Target, a pyridoxamine 5'-phosphate oxidase family protein from an Actinomycetes bacterium: MTDEPPNGHNFVELGVDECIALLASTDVGRLCVIDHGHPVAYPVNYRVVPDGRGNVALVLRTRADSMLDQPDTPAGFEIDSVDSLTETGWSVVLRGTLLRADGPTVPFWVRAWDPRPRLAGRDTWLYFVSTAISGRRLMDGVPEWAFSVHGYI

Starting binder, a 93-residue minibinder: RRSKALASYLDSDDDDDDDDEDAFAKNFVNFFDGLSAYAILALVLKMTPEEVKIIKNFYKKNGKDFIEEILKKAESDKGFSPEEQKELVRKLQ

The two are predicted to dock like this:
């Protein structure tokens, strides 16, 4: 079986530190929830917040009030960037739990970490606590070496 | 007065719930202690002076100086450049 990378491109798995740096680098992501039995993705303004319990956590601002019917909602979160000209990019995916930011188990300082959305009407504050984080980077062109020496994706 | 209440709460002599505050400050510090210097820089570049003050106060409650602790990480991080160190110090002061 050939392990040659795709013509001109390679994927690299990202460490947690780089995932956090990428989360810090942008301000809109896709909140993924089950809505009436179906997965739905909502773009939301967000910010990484230190939650004091060692987890990667996000504060979110959005328009959608009815997204949460339960106190603890299983959820996903995703960010990415793609440069079509260079065919490079990266993605970060989190799994976790979504709560209202004014919920009884959410630390009171979370609202001090305002995502500062640019669009009006983003008055619903949500808190996302991750349990898993992963990321990938798509590299431009055939790197001189890192890939054919070790053959990975 | 709510944003003032947050800052005052963290820096207050009024210890209504002292054990919870101490445990929380320790966990706050542990979050940052688990990150590389470059991840901390990425987070700090997006912070306001008020948010940086909150972090500094949590470190102070644990008997530590946030700037000193982060510079120790930066010195041990082989990929953290002198220019990145300057930017980190600039933002934290």
């Amino acid at each position: 079986m050939t392990d040659e990378p795709p013509n001109g491109h390679n994927f690299v798995e990202l460490g947690v530190d780089e995932c956090i740096a990428l989360l810090a680098s942008t301000d809109v992501g896709r909140l993924c929830v089950i809505d009436h039995g179906h997965p739905v993705a909502y773009p939301v303004n967000y910010r990484v917040v230190p939650d004091g319990r060692g987890n990667v956590a996000l504060v979110l601002r959005t328009r959608a009030d009815s997204m949460l019917d339960q106190p603890d909602t299983p959820a996903g979160f995703e960010i990415d960037s793609v440069d079509s000209l260079t065919e490079t990019g990266w993605s970060v995916v989190l799994r976790g739990t979504l709560l209202r930011a004014d919920g009884p188990t959410v630390p009171f300082w979370v609202r001090a970490w305002d995502p500062r959305p640019r669009l009006a009407g983003r008055d619903t504050w949500l808190y996302f606590v991750s349990t898993a984080i992963s990321g990938r980077r798509l590299m431009d062109g055939v790197p001189e070496w890192a890939f054919s020496v070790h053959g990975y994706i | 007065r709510r944003s003032k209440a947050l800052a005052s709460y963290l820096d207050s002599d009024d210890d209504d719930d002292d054990d919870d505050e101490d445990a929380f400050a320790k966990n706050f510090v542990n979050f940052f202690d688990g990150l590389s210097a470059y991840a901390i820089l990425a987070l700090v570049l997006k912070m306001t002076p008020e948010e940086v003050k909150i972090i500094k106060n949590f470190y102070k409650k644990n008997g530590k100086d946030f700037i000193e602790e982060i510079l120790k990480k930066a010195e041990s991080d082989k990929g953290f450049s002198p220019e990145e160190q300057k930017e980190l110090v600039r933002k934290l002061q």

The target site included a helical face (Asp17, Ile20, Ala21, Ala24, Ser25), a strand-and-loop region from Arg47 to Val56, and an aromatic patch at Phe108 and Trp109. All structures were modeled, and the effects on binding are estimates that no experiment has tested.

## Design 1

The starting binder received p.Tyr38Lys, p.Thr48Pro and p.Ser76Thr. Tyr38 had packed against target Glu18 and Ala21, Thr48 had grazed target Arg116, and Ser76 had no lasting contact.

With these substitutions, the binder was predicted to bind more tightly and became the current lead. It shifted position, Pro48 brushed target Arg47, and neither Lys38 nor Thr76 held a contact. Lysine may suit the acidic surroundings, but the contacts did not explain the gain.

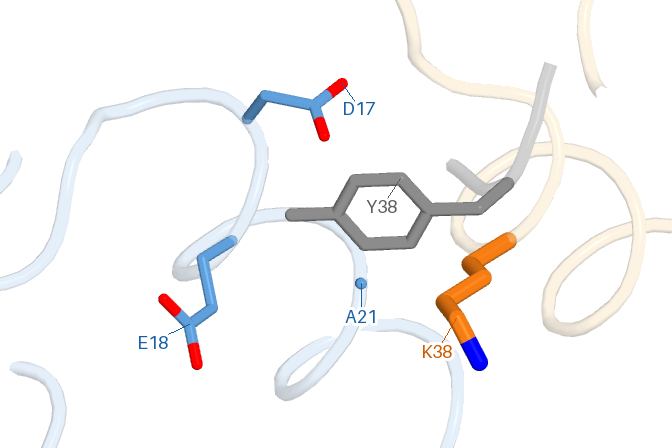
p.Tyr38Lys near target Asp17, Glu18 and Ala21, with the old side chain gray, the new one orange and target residues blue. In every panel, a dashed line is a polar contact in that particular model; the description keeps to bonds found in a majority of the models.

## Design 2

Next came p.Phe24Val, p.Ser36Leu and p.Met47Leu. Phe24 had rested on target Trp109, loop residue Ser36 had hydrogen-bonded to target Asp17, and Met47 had skimmed target Arg47.

Predicted affinity fell sharply relative to the current lead, and no reliable binding arrangement emerged. Losing an aromatic ring and a hydrogen-bonding hydroxyl could each have contributed.

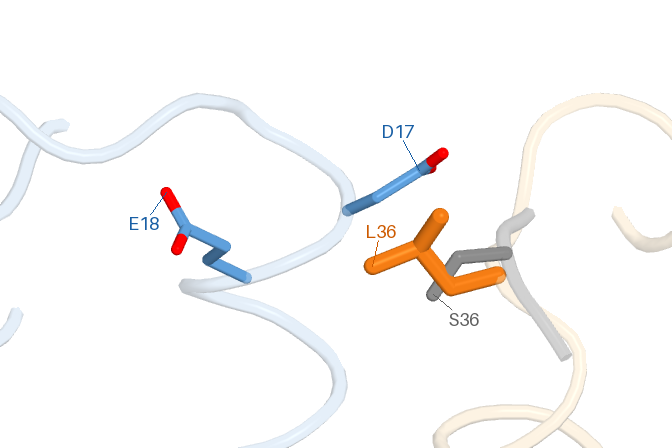
p.Ser36Leu beside target Asp17 and Glu18.

## Design 3

The single substitution p.Phe28Trp enlarged a helix 2 residue that had packed against target Pro50.

Modeling suggested that the binder gained affinity, making this the current lead. Trp28 reached both Val49 and Pro50 of the target, its larger ring probably covering more nonpolar surface. As the binder shifted, Leu6 met target Tyr127 and Tyr9 met target Pro50 and Trp109, while Lys46 left target Ser25.

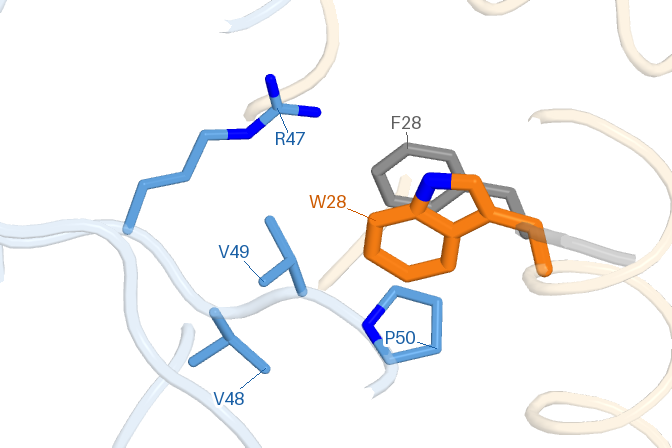
p.Phe28Trp with target residues Arg47 to Pro50.

## Design 4

One helical turn along, p.Phe31Leu replaced a ring that had touched target Ile20, Val48, Pro50, Gly54, Asn55 and Val56.

This variant was expected to bind about as before, so the lead stood. Leu31 kept only target Pro50, Asn55 and Val56. The binder moved, bringing Asn27 onto target Trp109 and undoing Tyr9's new contacts. A smaller hydrophobic side chain apparently sufficed.

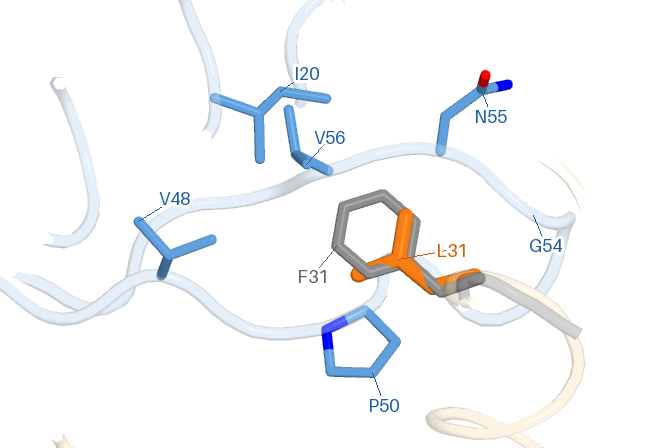
p.Phe31Leu among target Ile20, Val48, Pro50 and Val56.

## Design 5

This design combined p.Asp20Glu, p.Lys46Glu and p.Glu51Tyr. Asp20 had grazed target Phe108, while Lys46 and Glu51 had formed salt bridges with target Asp27 and Arg47, respectively.

Computed affinity dropped far below the current lead's. In a shifted complex, Glu20 packed on target Phe108, Glu46 paired with target Arg47, and Tyr51 lay against target Ala112 and Trp113. The new contacts may have been poor compensation for the two original charge pairs.

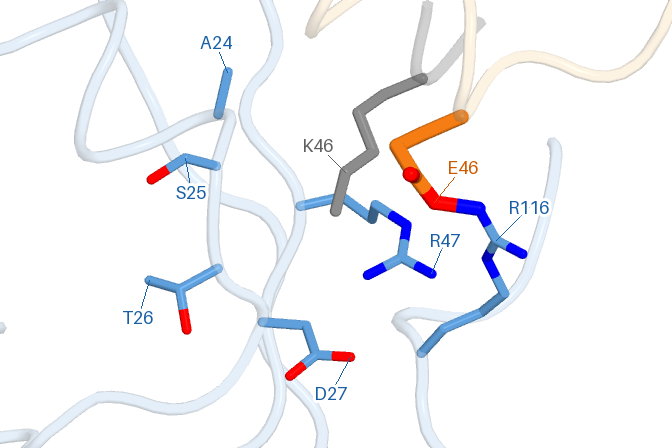
p.Lys46Glu with target Asp27, Arg47 and Arg116.

## Design 6

Here p.Arg1Gly, p.Asn27Ala and p.Ser36Asn accompanied p.Phe31Leu. Arg1 had no stable contact, Asn27 had touched target Pro50 and Gly52, Ser36 had hydrogen-bonded to target Asp17, and Phe31 had spanned target Ile20 to Val56.

The models indicated a gain in affinity, and all four were carried forward in the new lead. The binder resettled with Ala27 against target Pro50 and Trp109, Leu31 placed as in design 4, and Asn36 and Ala39 against target Asp17, where Asn36 kept the backbone hydrogen bond. Gly1 stayed free, and the contacts Leu6 and Tyr9 had gained in design 3 disappeared. Since p.Phe31Leu alone had been neutral, the benefit probably required its companions, perhaps alanine's fit between two rings.

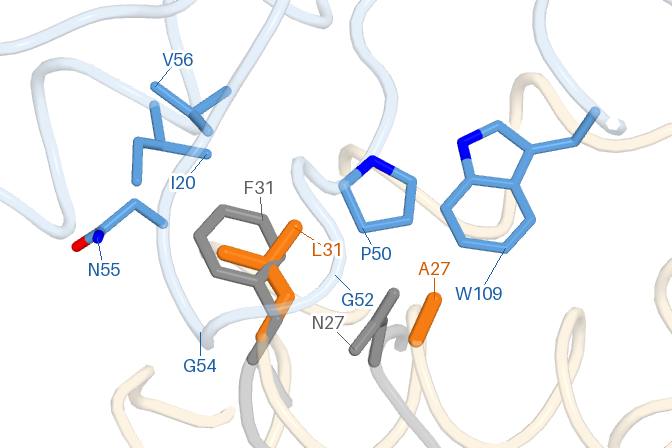
p.Phe31Leu and p.Asn27Ala near target Pro50, Val56 and Trp109.

## Design 7

The substitutions were p.Asp20Gly, p.Ala39Asp and p.Glu51Asp. Asp20 had packed on target Phe108, Ala39 had sat against target Asp17, and Glu51 had paired with target Arg47.

The binder was predicted to bind far more loosely, and could not be placed with confidence. Plausibly, Asp39 repelled target Asp17, glycine loosened helix 2, or the shorter Asp51 fell short of its partner.

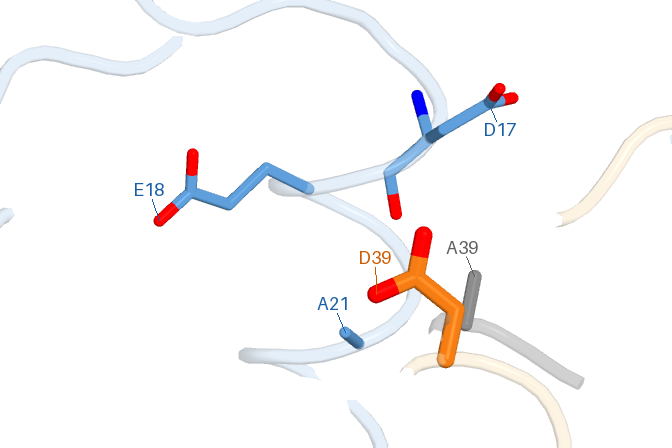
p.Ala39Asp near target Asp17, Glu18 and Ala21.

## Design 8

This design introduced p.Arg2Lys, p.Leu6Ile, p.Asp20Ala and p.Leu31Gln. Arg2 had been free of the target, Leu6 had touched its Ala112, Asp20 its Phe108, and Leu31 its Pro50, Asn55 and Val56.

Modeled affinity decreased steeply. Lys2 stayed free, Ile6 met target Trp109, and Ala20 kept target Phe108. Gln31 hydrogen-bonded to the target backbone at Asp51 and Asn55, but Trp28 lost target Val49 and Asn36 lost target Asp17. Those polar bonds may not have repaid the loss of leucine's packing.

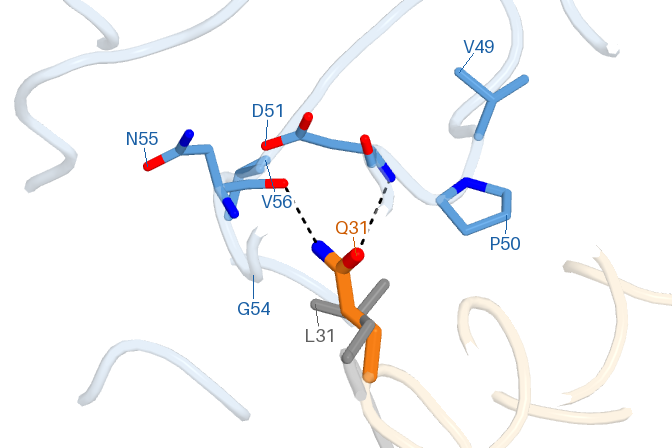
p.Leu31Gln with target Pro50, Asp51, Asn55 and Val56.

## Design 9

The lead received p.Tyr9Pro, p.Leu35Val, p.Leu43Phe and p.Glu51Asp. Tyr9 had contacted target Phe108, Leu35 target Ile20, Leu43 target Ile20, Ala24 and Val48, and Glu51 target Arg47.

Modeling suggested a large loss of affinity. Val35 and Phe43 kept their partners, but Pro9 lost contact and Asp51 merely brushed target Trp113. The missing salt bridge and a proline within helix 1 were both likely liabilities.

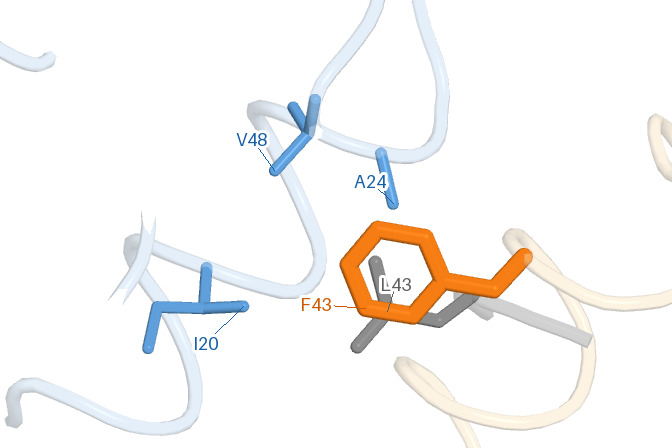
p.Leu43Phe against target Ile20, Ala24 and Val48.

## Design 10

This design carried p.Ala23Gly, p.Phe24Leu, p.Leu31Asn and p.Ala39Val. Ala23 had skimmed target Phe108 and Trp109, and Phe24 had packed on both. Leu31 had occupied the patch around target Pro50, and Ala39 had adjoined target Asp17.

Binding was computed to be much looser. The binder slid, taking Gly23 and Leu24 toward target Ala112. Asn31 kept target Pro50 and bonded to the backbone of target Gly52, while Val39 added target Ile20. Weaker hydrophobic anchoring of helix 2 was a plausible cause.

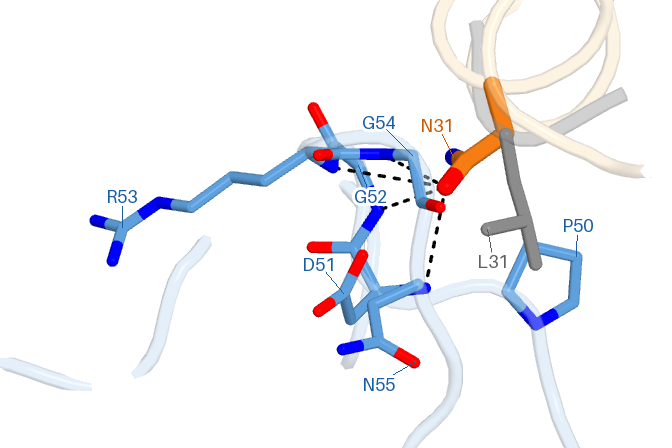
p.Leu31Asn near target residues Pro50 to Asn55, with the old binder overlaid on the new pose.

## Design 11

On its own, p.Leu43Ile altered the helix 3 residue lying against target Ile20, Ala24 and Val48.

Predicted affinity was essentially maintained, and the lead stayed. Ile43 only grazed target Ile20 and Ala24, suggesting that this patch tolerated looser aliphatic packing.

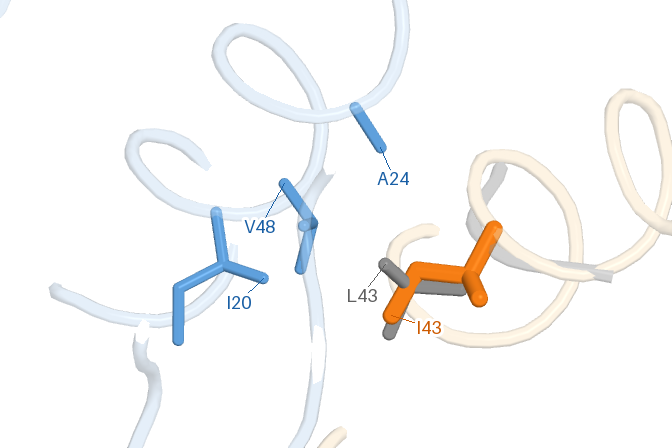
p.Leu43Ile with target Ile20, Ala24 and Val48.

## Design 12

The substitution p.Ala23Glu lengthened a side chain at the edge of target Phe108 and Trp109.

In the models, the binder retained its affinity, and the substitution was not kept. Glu23 packed on both rings, but the cost of bringing a charge near them may have offset the added contact.

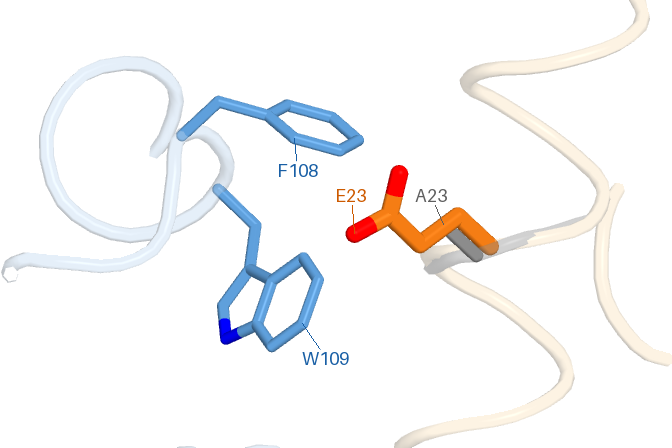
p.Ala23Glu beside target Phe108 and Trp109.

## Design 13

Next were p.Arg2Ile, p.Asp20Asn, p.Asn36Ser and p.Leu88Ile. Arg2 and Leu88 had no lasting contacts, Asp20 had touched target Phe108, and Asn36 had bonded to target Asp17.

The binder was expected to bind more loosely than the current lead. Ile2 brushed target Asp114, Asn20 kept target Phe108, Ser36 hydrogen-bonded to target Asp17, and Ile88 stayed clear. These contacts offered no evident explanation.

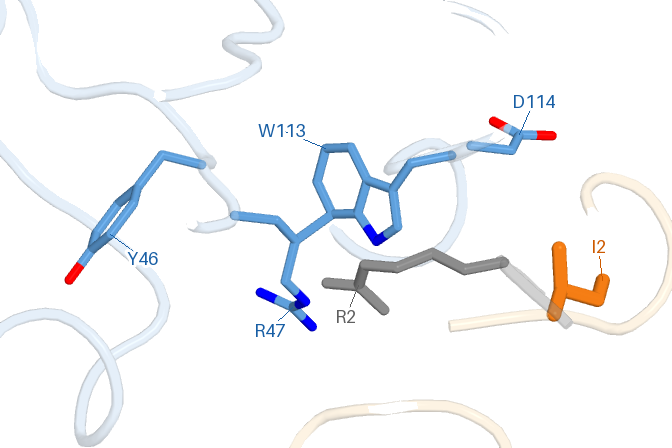
p.Arg2Ile near target Trp113 and Asp114.

## Design 14

Helix 1 received p.Arg2Val, p.Ala5Lys and p.Leu6Ala. Arg2 had been free, Ala5 had grazed target Ala112 and Asp114, and Leu6 had packed on target Ala112.

Computed affinity held roughly level, leaving the lead unchanged. Val2 skimmed target Trp109, while Lys5 and Ala6 made no lasting contact, so this end of the helix probably contributed little.

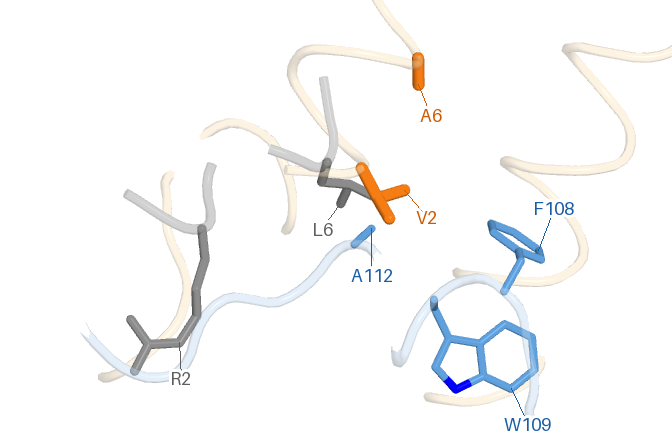
p.Arg2Val and p.Leu6Ala near target Phe108, Trp109 and Ala112, with the old binder overlaid on the new pose.

## Design 15

This design combined p.Leu6Thr, p.Asn36Thr and p.Leu43Tyr. Leu6 had touched target Ala112, Asn36 target Asp17, and Leu43 target Ile20, Ala24 and Val48.

Modeling suggested that the binder lost much affinity. Tyr43 kept those partners and added a hydrogen bond to the backbone of target Ile20, but Thr6 and Thr36 lost contact. Because Leu6 had seemed dispensable in design 14, the lost bond at 36 or the bulk at 43 was the likelier cause.

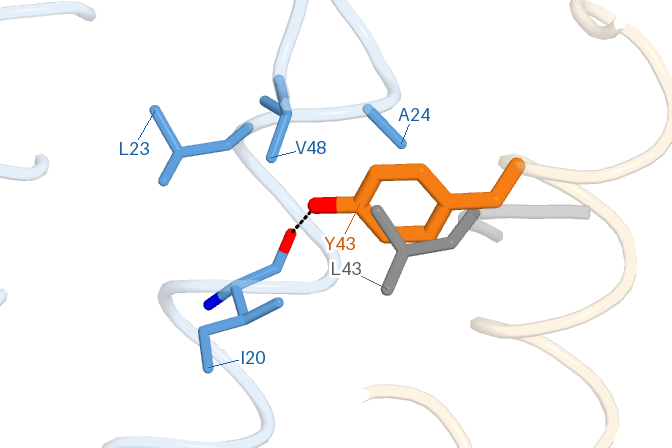
p.Leu43Tyr with target Ile20, Leu23, Ala24 and Val48.

## What the target wanted

Design 6 was the best overall, predicted to bind far more tightly than the starting binder. It accumulated the substitutions from designs 1, 3 and 6.

Final binder: GRSKALASYLDSDDDDDDDDEDAFAKAWVNLFDGLNAKAILALVLKMPPEEVKIIKNFYKKNGKDFIEEILKKAETDKGFSPEEQKELVRKLQ

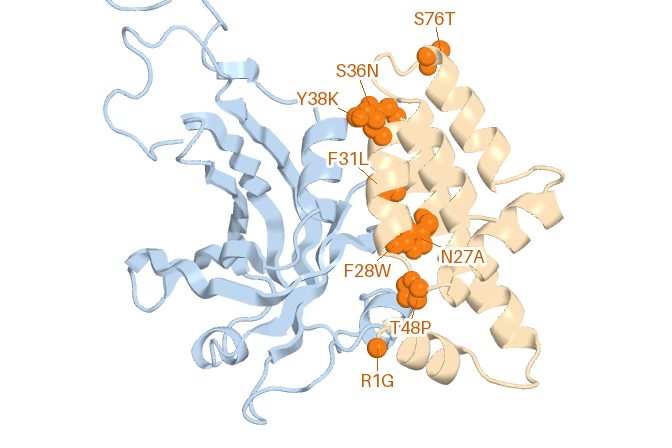
The final complex, with the target pale blue, the binder pale orange and side chains differing from the start as orange spheres.

The predictions favored a hydrophobic face on binder helix 2: Phe24 on target Phe108 and Trp109, a small Ala27, Trp28 over target Val49 and Pro50, and leucine or phenylalanine at 31. Only Trp28 improved predicted binding as a lone substitution. The favored binder also placed Tyr9 on target Phe108, Asn36 and a small, uncharged residue 39 by target Asp17, and an aliphatic residue 43 by target Ile20 and Ala24. Its Lys46 and Glu51 paired with target Asp27 and Arg47.

The models disfavored designs with smaller residues at binder position 24, polar ones at 31, leucine or threonine at 36, aspartate at 39, aromatics at 43, or broken salt bridges. Each of these came with other substitutions, so individual blame remained uncertain.